# Mutating a nanobody against a bacterial YkoF-domain protein

The target was a bacterial thiamin/hydroxymethyl pyrimidine-binding YkoF putative domain-containing protein.

Target sequence: MIQAEVSLYPLKELDIATDINDFLNQLKSTGLDVEFGRMSSIVSGELPQVFDGLKEAFQKIADKKQSVLIIKVSNACPLPKQKR

Starting nanobody, numbered sequentially along the chain: QVQLQESGGGLVQAGDSLRLSCAASGRTDSIYLTGWFRQAPGKEREFVAGINWNGGFTHYADFVKGRFTISRDNVKNTVYLQMNSLKPEDTAVYYCAALVFYPGDDERTSKIYWGQGTQVTVSS

Predicted starting complex, target first:
């Protein structure tokens, strides 16, 4: 069981809410536990499943536009469940 | 509701520098991303630079080519655009903007707030 704090930033625009929602919903559809947050989201699951899910979801947006995905991962001190 | 107030514009010569400021007030804890846009007469508003609200990530339009730097003062809730090596082509009204996210069920709702703009004029 690991946790990843994730934030997606499609570049050079502000109208990005749809892209972020599609990314998070795709992660959720893979069966990962996704907690939506205001500044970032928390993804929880087994290490291979979390990274495979992030890879697939990011690839989908990366095929369309330049983006940055910020990921903070922990397996020894899980991230807090509280919203930021 | 978020309010944005720009300052620091003016008339300068080519090669000069200016620093624009954007002071954010109101519900600033809901801001996800801020940035600068510009609009020259007869042209569409275009992206210049962006910074996430936590300040760890910045990005720039291609035409910037290292001349501008966006930064944020977390204490003052102020975003800066340092503009160096200014060219006449940089003449425009510069707008600060903020994307605010509000939590929803499985989707975020969002709103974009704009400042009033500050004029930058670069003469040769």
């Amino acid at each position: 069981m690991i946790q990843a704090e994730v934030s997606l930033y499609p570049l050079k625009e502000l109208d990005i809410a749809t892209d972020i929602n599609d990314f998070l919903n795709q992660l959720k559809s893979t069966g990962l536990d996704v907690e939506f947050g205001r500044m970032s989201s928390i993804v929880s699951g087994e290490l291979p499943q979390v990274f495979d899910g992030l890879k697939e979801a990011f690839q989908k947006i990366a095929d369309k536009k330049q983006s940055v995905l910020i990921i903070k991962v922990s397996n020894a001190c899980p991230l807090p469940k509280q919203k930021r | 509701q978020v309010q944005l107030q720009e300052s620091g514009g003016g008339l300068v010569q080519a090669g000069d520098s200016l620093r624009l400021s954007c002071a954010a007030s109101g519900r600033t804890d809901s801001i996800y991303l801020t940035g600068w846009f510009r609009q020259a007469p007869g042209k569409e508003r275009e992206f210049v630079a962006g910074i996430n609200w936590n300040g760890g990530f910045t990005h720039y339009a291609d035409f910037v080519k290292g001349r501008f730097t966006i930064s944020r003062d977390n204490v003052k809730n102020t975003v800066y655009l340092q503009m160096n090596s200014l060219k006449p082509e940089d003449t425009a009204v510069y707008y600060c903007a903020a994307l605010v996210f509000y939590p929803g069920d499985d989707e975020r709702t969002s709103k974009i707030y704009w400042g009033q703009g500050t004029q930058v004029t670069v003469s040769s």

All structures and binding effects here were computed, not measured.

## Round 1: R108Y

The R108Y variant's affinity was estimated to be higher than the starting design's. In CDR3, arginine had touched target I20 and hydrogen-bonded to N21 and the G37 backbone. Tyrosine kept these interactions, added packing against L24, F36 and G37, and hydrogen-bonded to S41. A ring with a polar tip apparently suited this largely hydrophobic site, and the variant became the template.

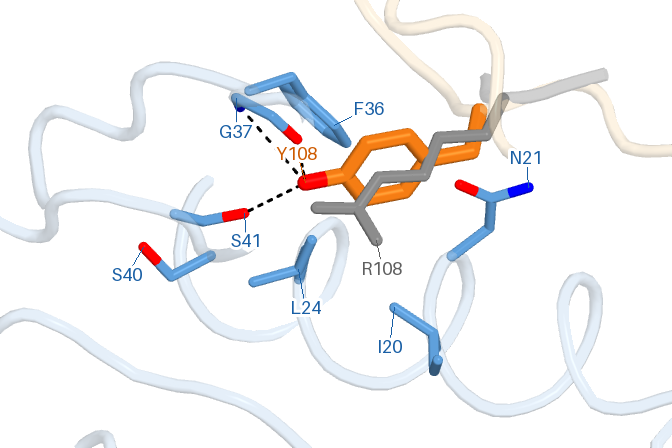
R108Y amid target I20, N21, L24, F36, G37 and S41, with the old side chain gray, the new one orange and target residues blue. Throughout, dashed lines are the polar contacts of just the one model drawn; the text counts only contacts that most of the models share.

## Round 2: A97L+F101M

The predicted binding outlook for A97L+F101M was neutral. Both sit in CDR3. Leucine, like alanine, only grazed target L14, while methionine kept phenylalanine's contacts with A17 and I20 and added I16. Losses elsewhere, including binder H59's hydrogen bond to the target K12 backbone, may have offset that gain. The template stayed.

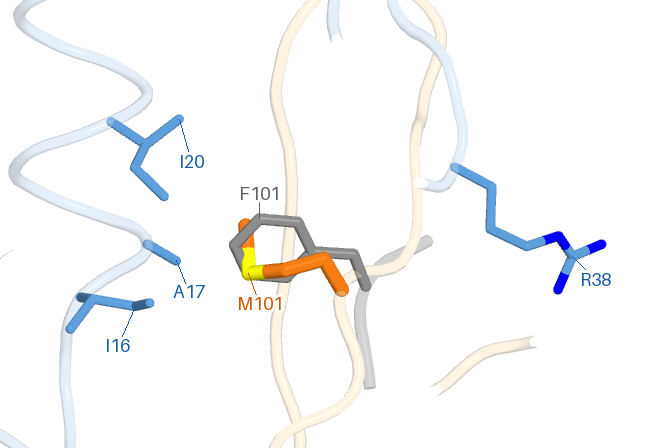
F101M beside target I16, A17, I20 and R38.

## Round 3: N52D+G104A

Modelled affinity after N52D+G104A stood below the template's. Aspartate in CDR2 retained asparagine's hydrogen bond and packing with target Y9, and CDR3 position 104 still just brushed F36. The contacts did not explain the drop, though burying a charge or restricting a glycine can be costly. Neither mutation was kept.

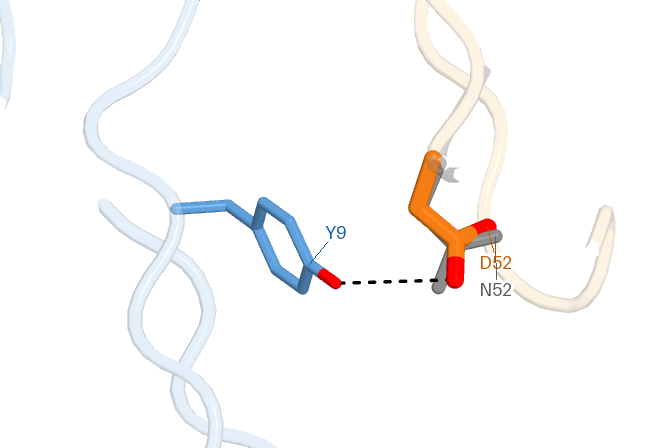
N52D next to target Y9.

## Round 4: P103Y

Introducing P103Y was predicted to lower binding. The CDR3 proline had lain against target F36, G37 and R38, whereas tyrosine held only F36, and binder W53 and N54 lost M39. Proline's compact ring probably fitted this stretch better, so it remained.

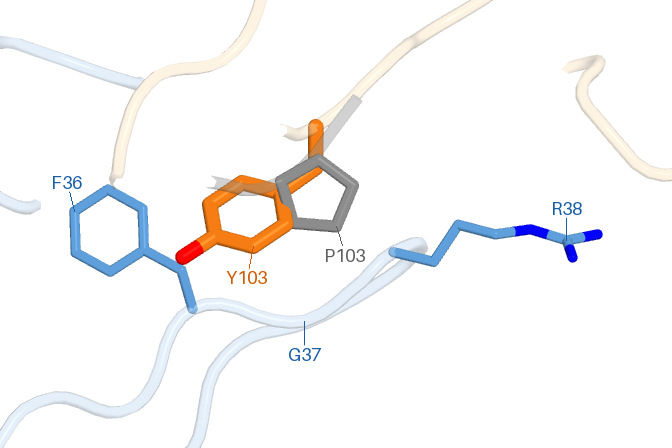
P103Y alongside target F36, G37 and R38.

## Round 5: G56S+F101L

G56S+F101L was evaluated, and the computed call was favorable. Serine in CDR2 skimmed target I70, where glycine had made no lasting contact. Leucine at 101 added I16 to A17 and I20, and binder W53 gained a hydrogen bond to target Y9. Methionine had also reached I16 without a net benefit, so that contact alone was an incomplete explanation. Both mutations entered the template, their contributions unresolved.

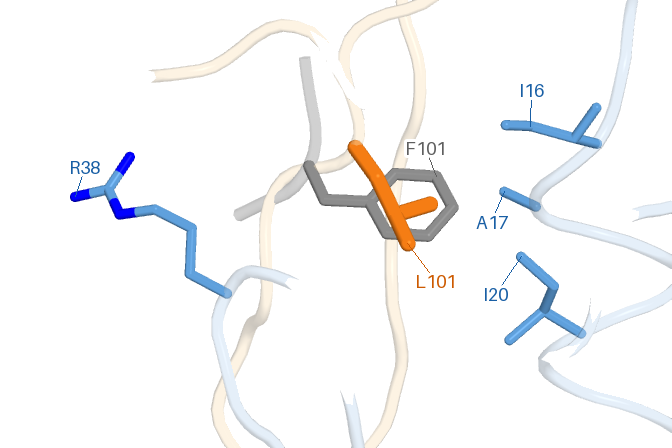
F101L near target I16, A17, I20 and R38.

## Round 6: N52F+L99F

The N52F+L99F variant's affinity was estimated to be lower than the template's. Phenylalanine at 52 reached target V68 and I70 but gave up asparagine's hydrogen bond to Y9, and binder W53 and F57 also lost interactions with Y9. In CDR3, F99 touched L14 and I16 just as leucine had. Crowding around Y9 may have contributed, and the pair was dropped.

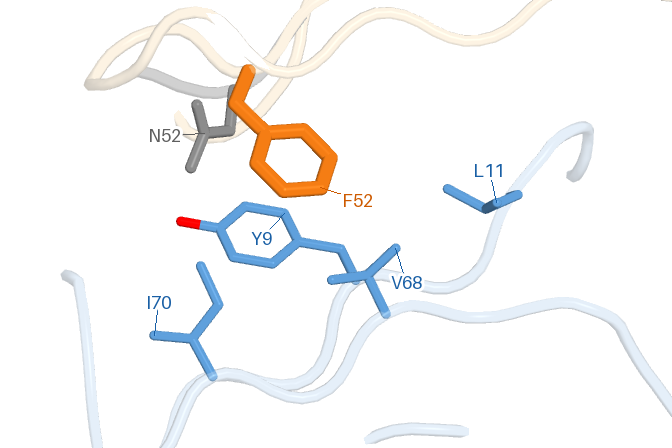
N52F among target Y9, L11, V68 and I70.

## Round 7: F57K+D105F

For F57K+D105F, the predicted outlook was strongly negative. The complex could not be placed reliably, leaving the new contacts unknown. F57 in CDR2 had covered target Y9, L11, V68 and I70, while D105 in CDR3 had only grazed F36. A charged lysine on that hydrophobic patch seemed the likelier culprit. The template was retained.

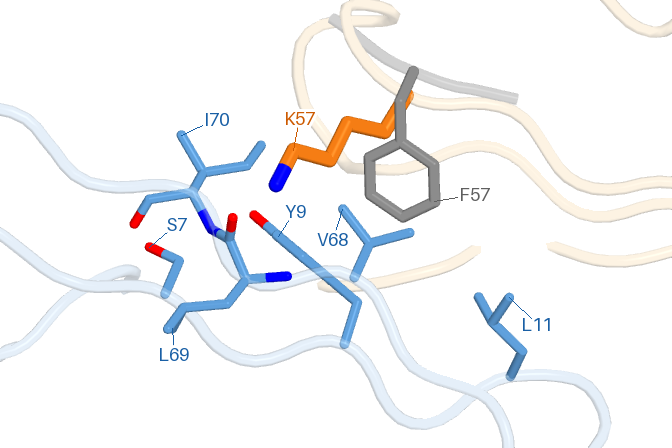
F57K, with the variant overlaid on the earlier design's pose, near target Y9, L11, V68 and I70.

## Round 8: N52R+Y108F

Predicted affinity after N52R+Y108F fell far below the template's. Phenylalanine at 108 preserved the ring packing but, lacking a hydroxyl, lost the hydrogen bonds to target G37 and S41. Arginine at 52 still bonded to Y9 and reached I70, but its neighbor, binder W53, lost Y9 and M39. Either change could have hurt, and both were discarded.

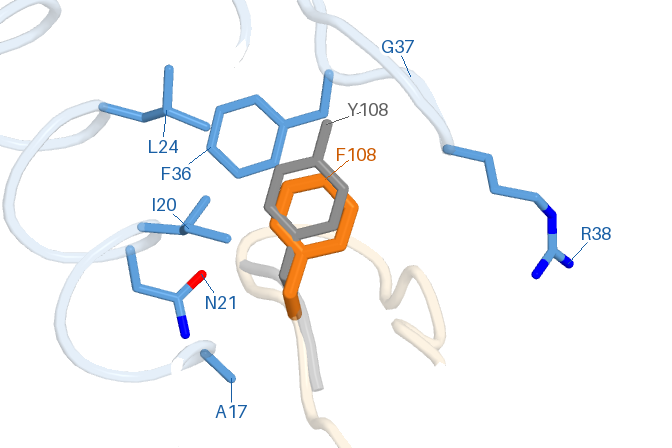
Y108F surrounded by target I20, N21, L24, F36 and G37.

## Round 9: E107T+I112V

Introducing E107T+I112V was expected to raise binding. Both lie in CDR3. Glutamate had made only glancing contact with target N21 and F36, whereas the shorter, neutral threonine hydrogen-bonded to N21. Valine maintained isoleucine's contact with L14. The new bond was a plausible contributor, though neither mutation was tested alone. This became the template.

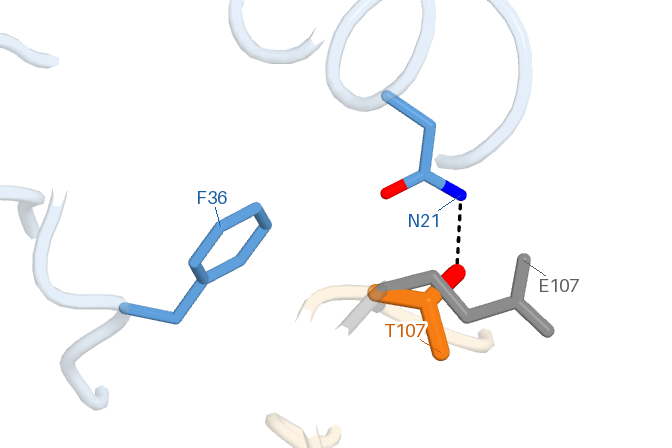
E107T beside target N21 and F36.

## Round 10: Y32M

The computed verdict on Y32M was unfavorable. The CDR1 tyrosine had nestled among target Y9, I16, I20 and M39 while hydrogen-bonding to the L8 backbone. Methionine lost both that bond and I20, suggesting that this site also wanted a ring with a hydroxyl. Tyrosine stayed.

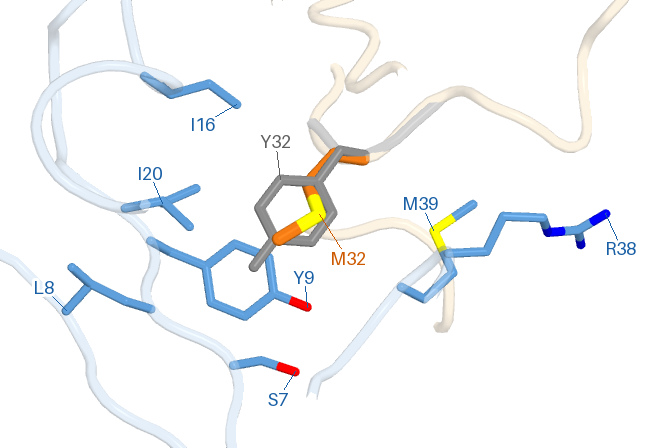
Y32M amid target L8, Y9, I16, I20 and M39.

## Round 11: S30N+D105S

The S30N+D105S variant's estimated affinity was close to the template's. In CDR1, asparagine brushed target R38 and M39 as serine had, and S105 grazed F36 where aspartate had lacked a steady partner. Both positions appeared peripheral, and the template was unchanged.

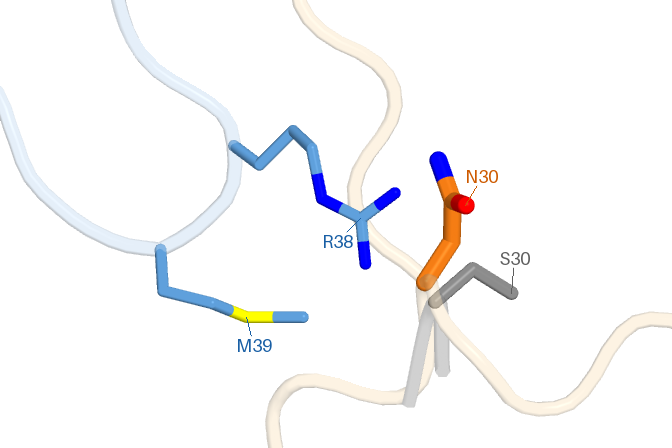
S30N near target R38 and M39.

## Round 12: I31F+T109E

The modelled outlook for I31F+T109E was neutral. CDR1 position 31 only skimmed target M39 with either side chain, and glutamate in CDR3 lost threonine's faint contact with A17. Neither seemed to engage the target enough to matter, and neither was adopted.

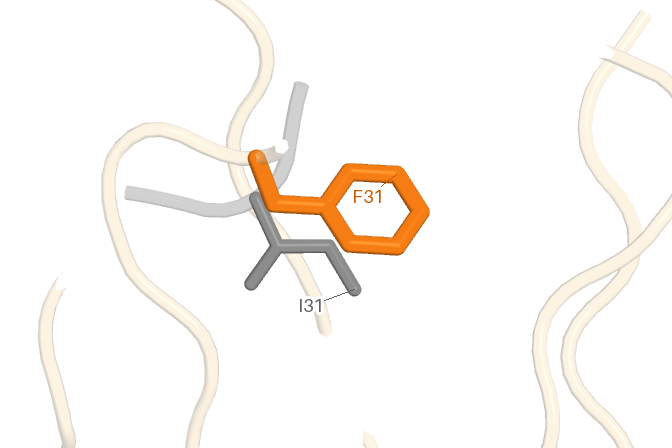
I31F, with no target residue close enough to be drawn.

## Round 13: D106L+Y108Q

Computed affinity after D106L+Y108Q stood far below the template's. Leucine in CDR3 gave up aspartate's salt bridge to target K28 and merely brushed N21. Glutamine held none of tyrosine's contacts with I20, N21, L24, F36, G37 or S41. Vacating that site probably did much of the damage, and the variant was set aside.

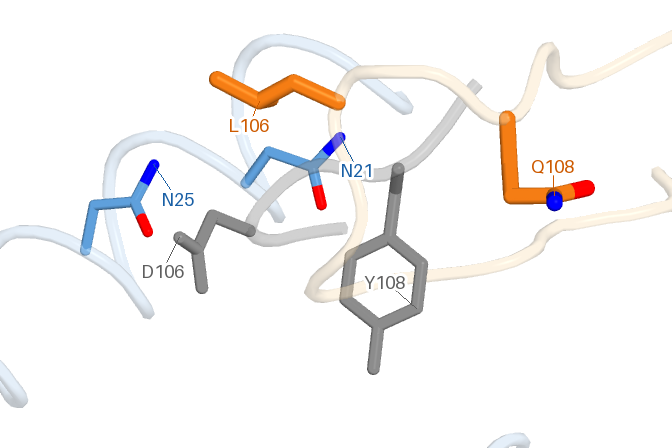
Y108Q and D106L near target N21 and N25, with the old binder overlaid on the new pose.

## Round 14: D106S

Introducing D106S was predicted to leave binding intact. Serine lost the salt bridge to target K28 and only lightly touched N25, K28 and F36. The ion pair therefore seemed dispensable, as solvent-exposed ones often are, which pointed further toward Y108Q in the previous round. The template kept aspartate.

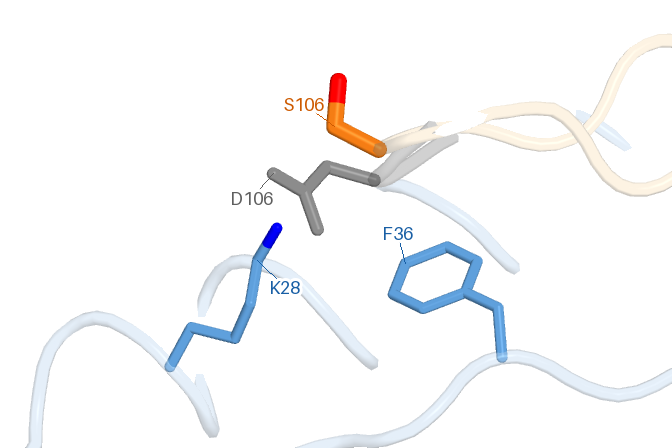
D106S beside target K28 and F36.

## Round 15: L99F

L99F was evaluated alone, and the prediction was unfavorable. Phenylalanine contacted target L14 and I16 as leucine had, and binder S110 even gained a hydrogen bond to the A17 backbone. The contacts did not account for the decline, but this mutation may also have hurt in round 6. Leucine remained.

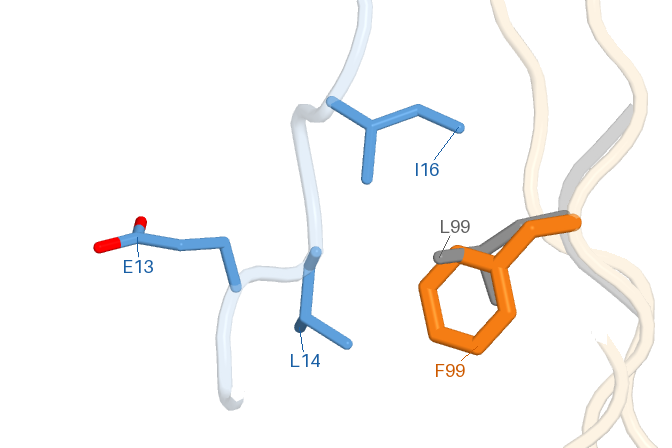
L99F near target E13, L14 and I16.

## Round 16: S110F

The S110F variant's affinity was estimated to be lower than the template's. The CDR3 ring touched only target A17, as serine had, while binder L99 lost L14, L101 lost I16 and W53 lost its bond to Y9. The added bulk may have shifted the loop, and it was not carried forward.

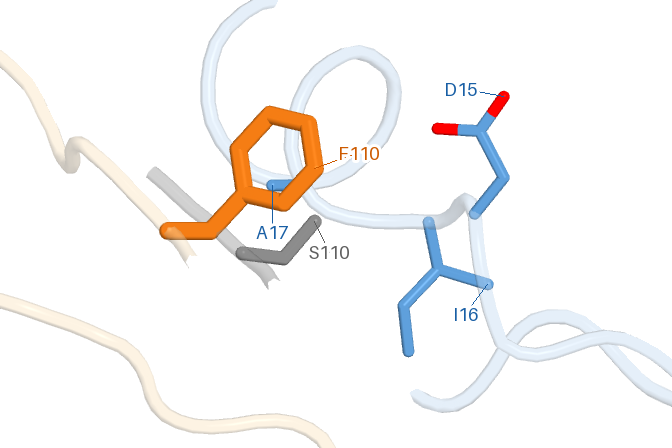
S110F next to target D15, I16 and A17.

## Round 17: F57Y+L101F

The computed outlook for F57Y+L101F was strongly negative. Tyrosine at 57 kept target Y9, V68 and I70 but lost L11. Phenylalanine at 101 matched leucine's contacts with I16, A17 and I20, yet binder L99 lost L14 and S110 lost A17. A hydroxyl on a hydrophobic patch and renewed bulk in CDR3 were both plausible costs. The template stood.

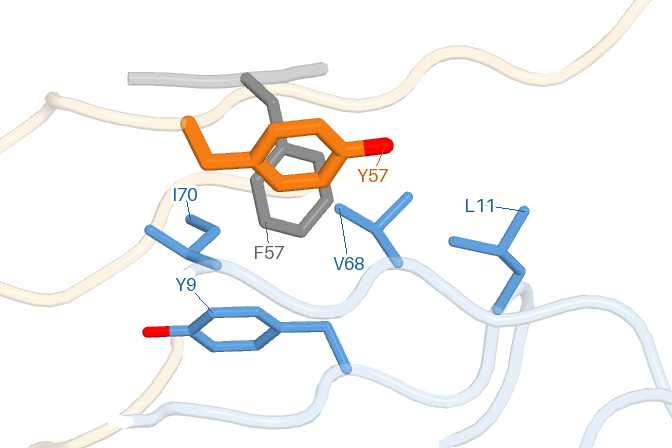
F57Y among target Y9, L11, V68 and I70.

## Round 18: S30W+F57L

Predicted affinity after S30W+F57L was about level with the template's. Leucine kept target Y9 and V68 but lost L11 and I70, while tryptophan settled against R38, which serine had only grazed. Either a smaller hydrophobe sufficed at 57 or the tryptophan compensated. Neither was kept.

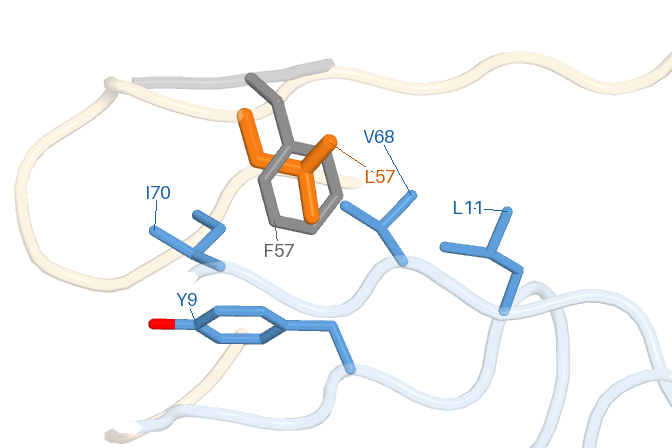
F57L beside target Y9, L11, V68 and I70.

## Round 19: D29W+T107V

Introducing D29W+T107V was expected to leave binding about unchanged. In CDR1, tryptophan traded a backbone hydrogen bond to target R38 for packing against it. Valine lost threonine's bond to N21, so that bond was either a modest contributor or offset by the tryptophan. The template was unchanged.

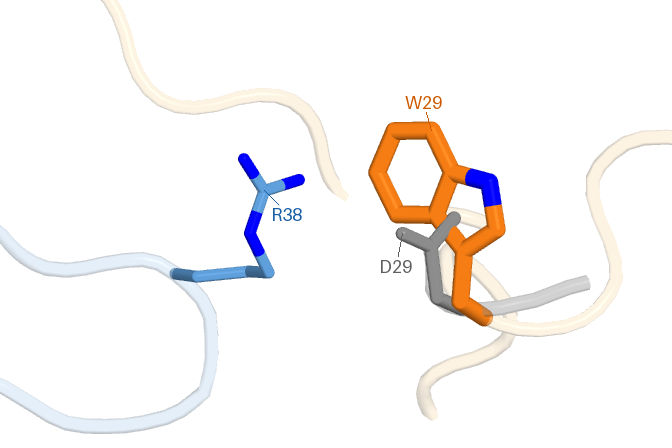
D29W next to target R38.

## The best design and what the target wants

The best design came from round 9, carried G56S+F101L+E107T+R108Y+I112V, and was predicted to bind far better than the start.

Final sequence: QVQLQESGGGLVQAGDSLRLSCAASGRTDSIYLTGWFRQAPGKEREFVAGINWNGSFTHYADFVKGRFTISRDNVKNTVYLQMNSLKPEDTAVYYCAALVLYPGDDTYTSKVYWGQGTQVTVSS

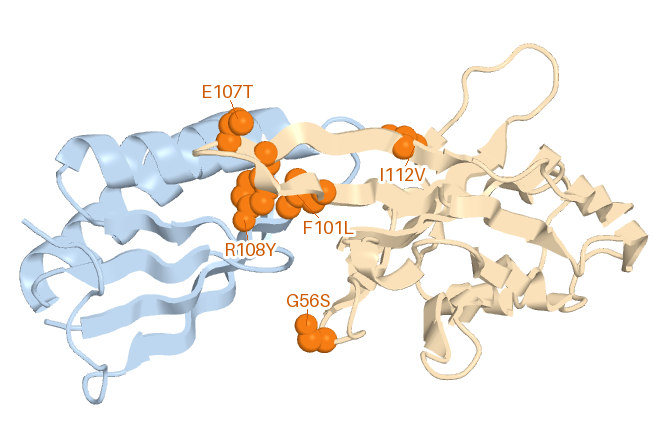
The final complex, with the target pale blue, the binder pale orange and the side chains that differ from the start as orange spheres.

The predictions favored two binder tyrosines that combined ring packing with hydrogen bonding: Y108 against target I20, L24 and F36, bonding to G37 and S41, and Y32 among Y9, I16, I20 and M39, bonding to L8. Target Y9, L11, V68 and I70 were best met by a nonpolar residue at binder 57, with asparagine at 52 beside Y9. Target L14, I16, A17 and I20 suited the binder's aliphatic L99, L101 and V112, while P103 fitted against target G37 and R38.

The predictions argued against replacing either tyrosine or the proline, and against aromatic bulk at binder 99 or 110. Less certainly, because the mutations came in pairs, they disfavored charge or bulk at 52, polar groups at 57 and phenylalanine at 101. Binder positions 29–31, 105, 107 and 109 tolerated change, and the salt bridge from binder D106 to target K28 appeared optional.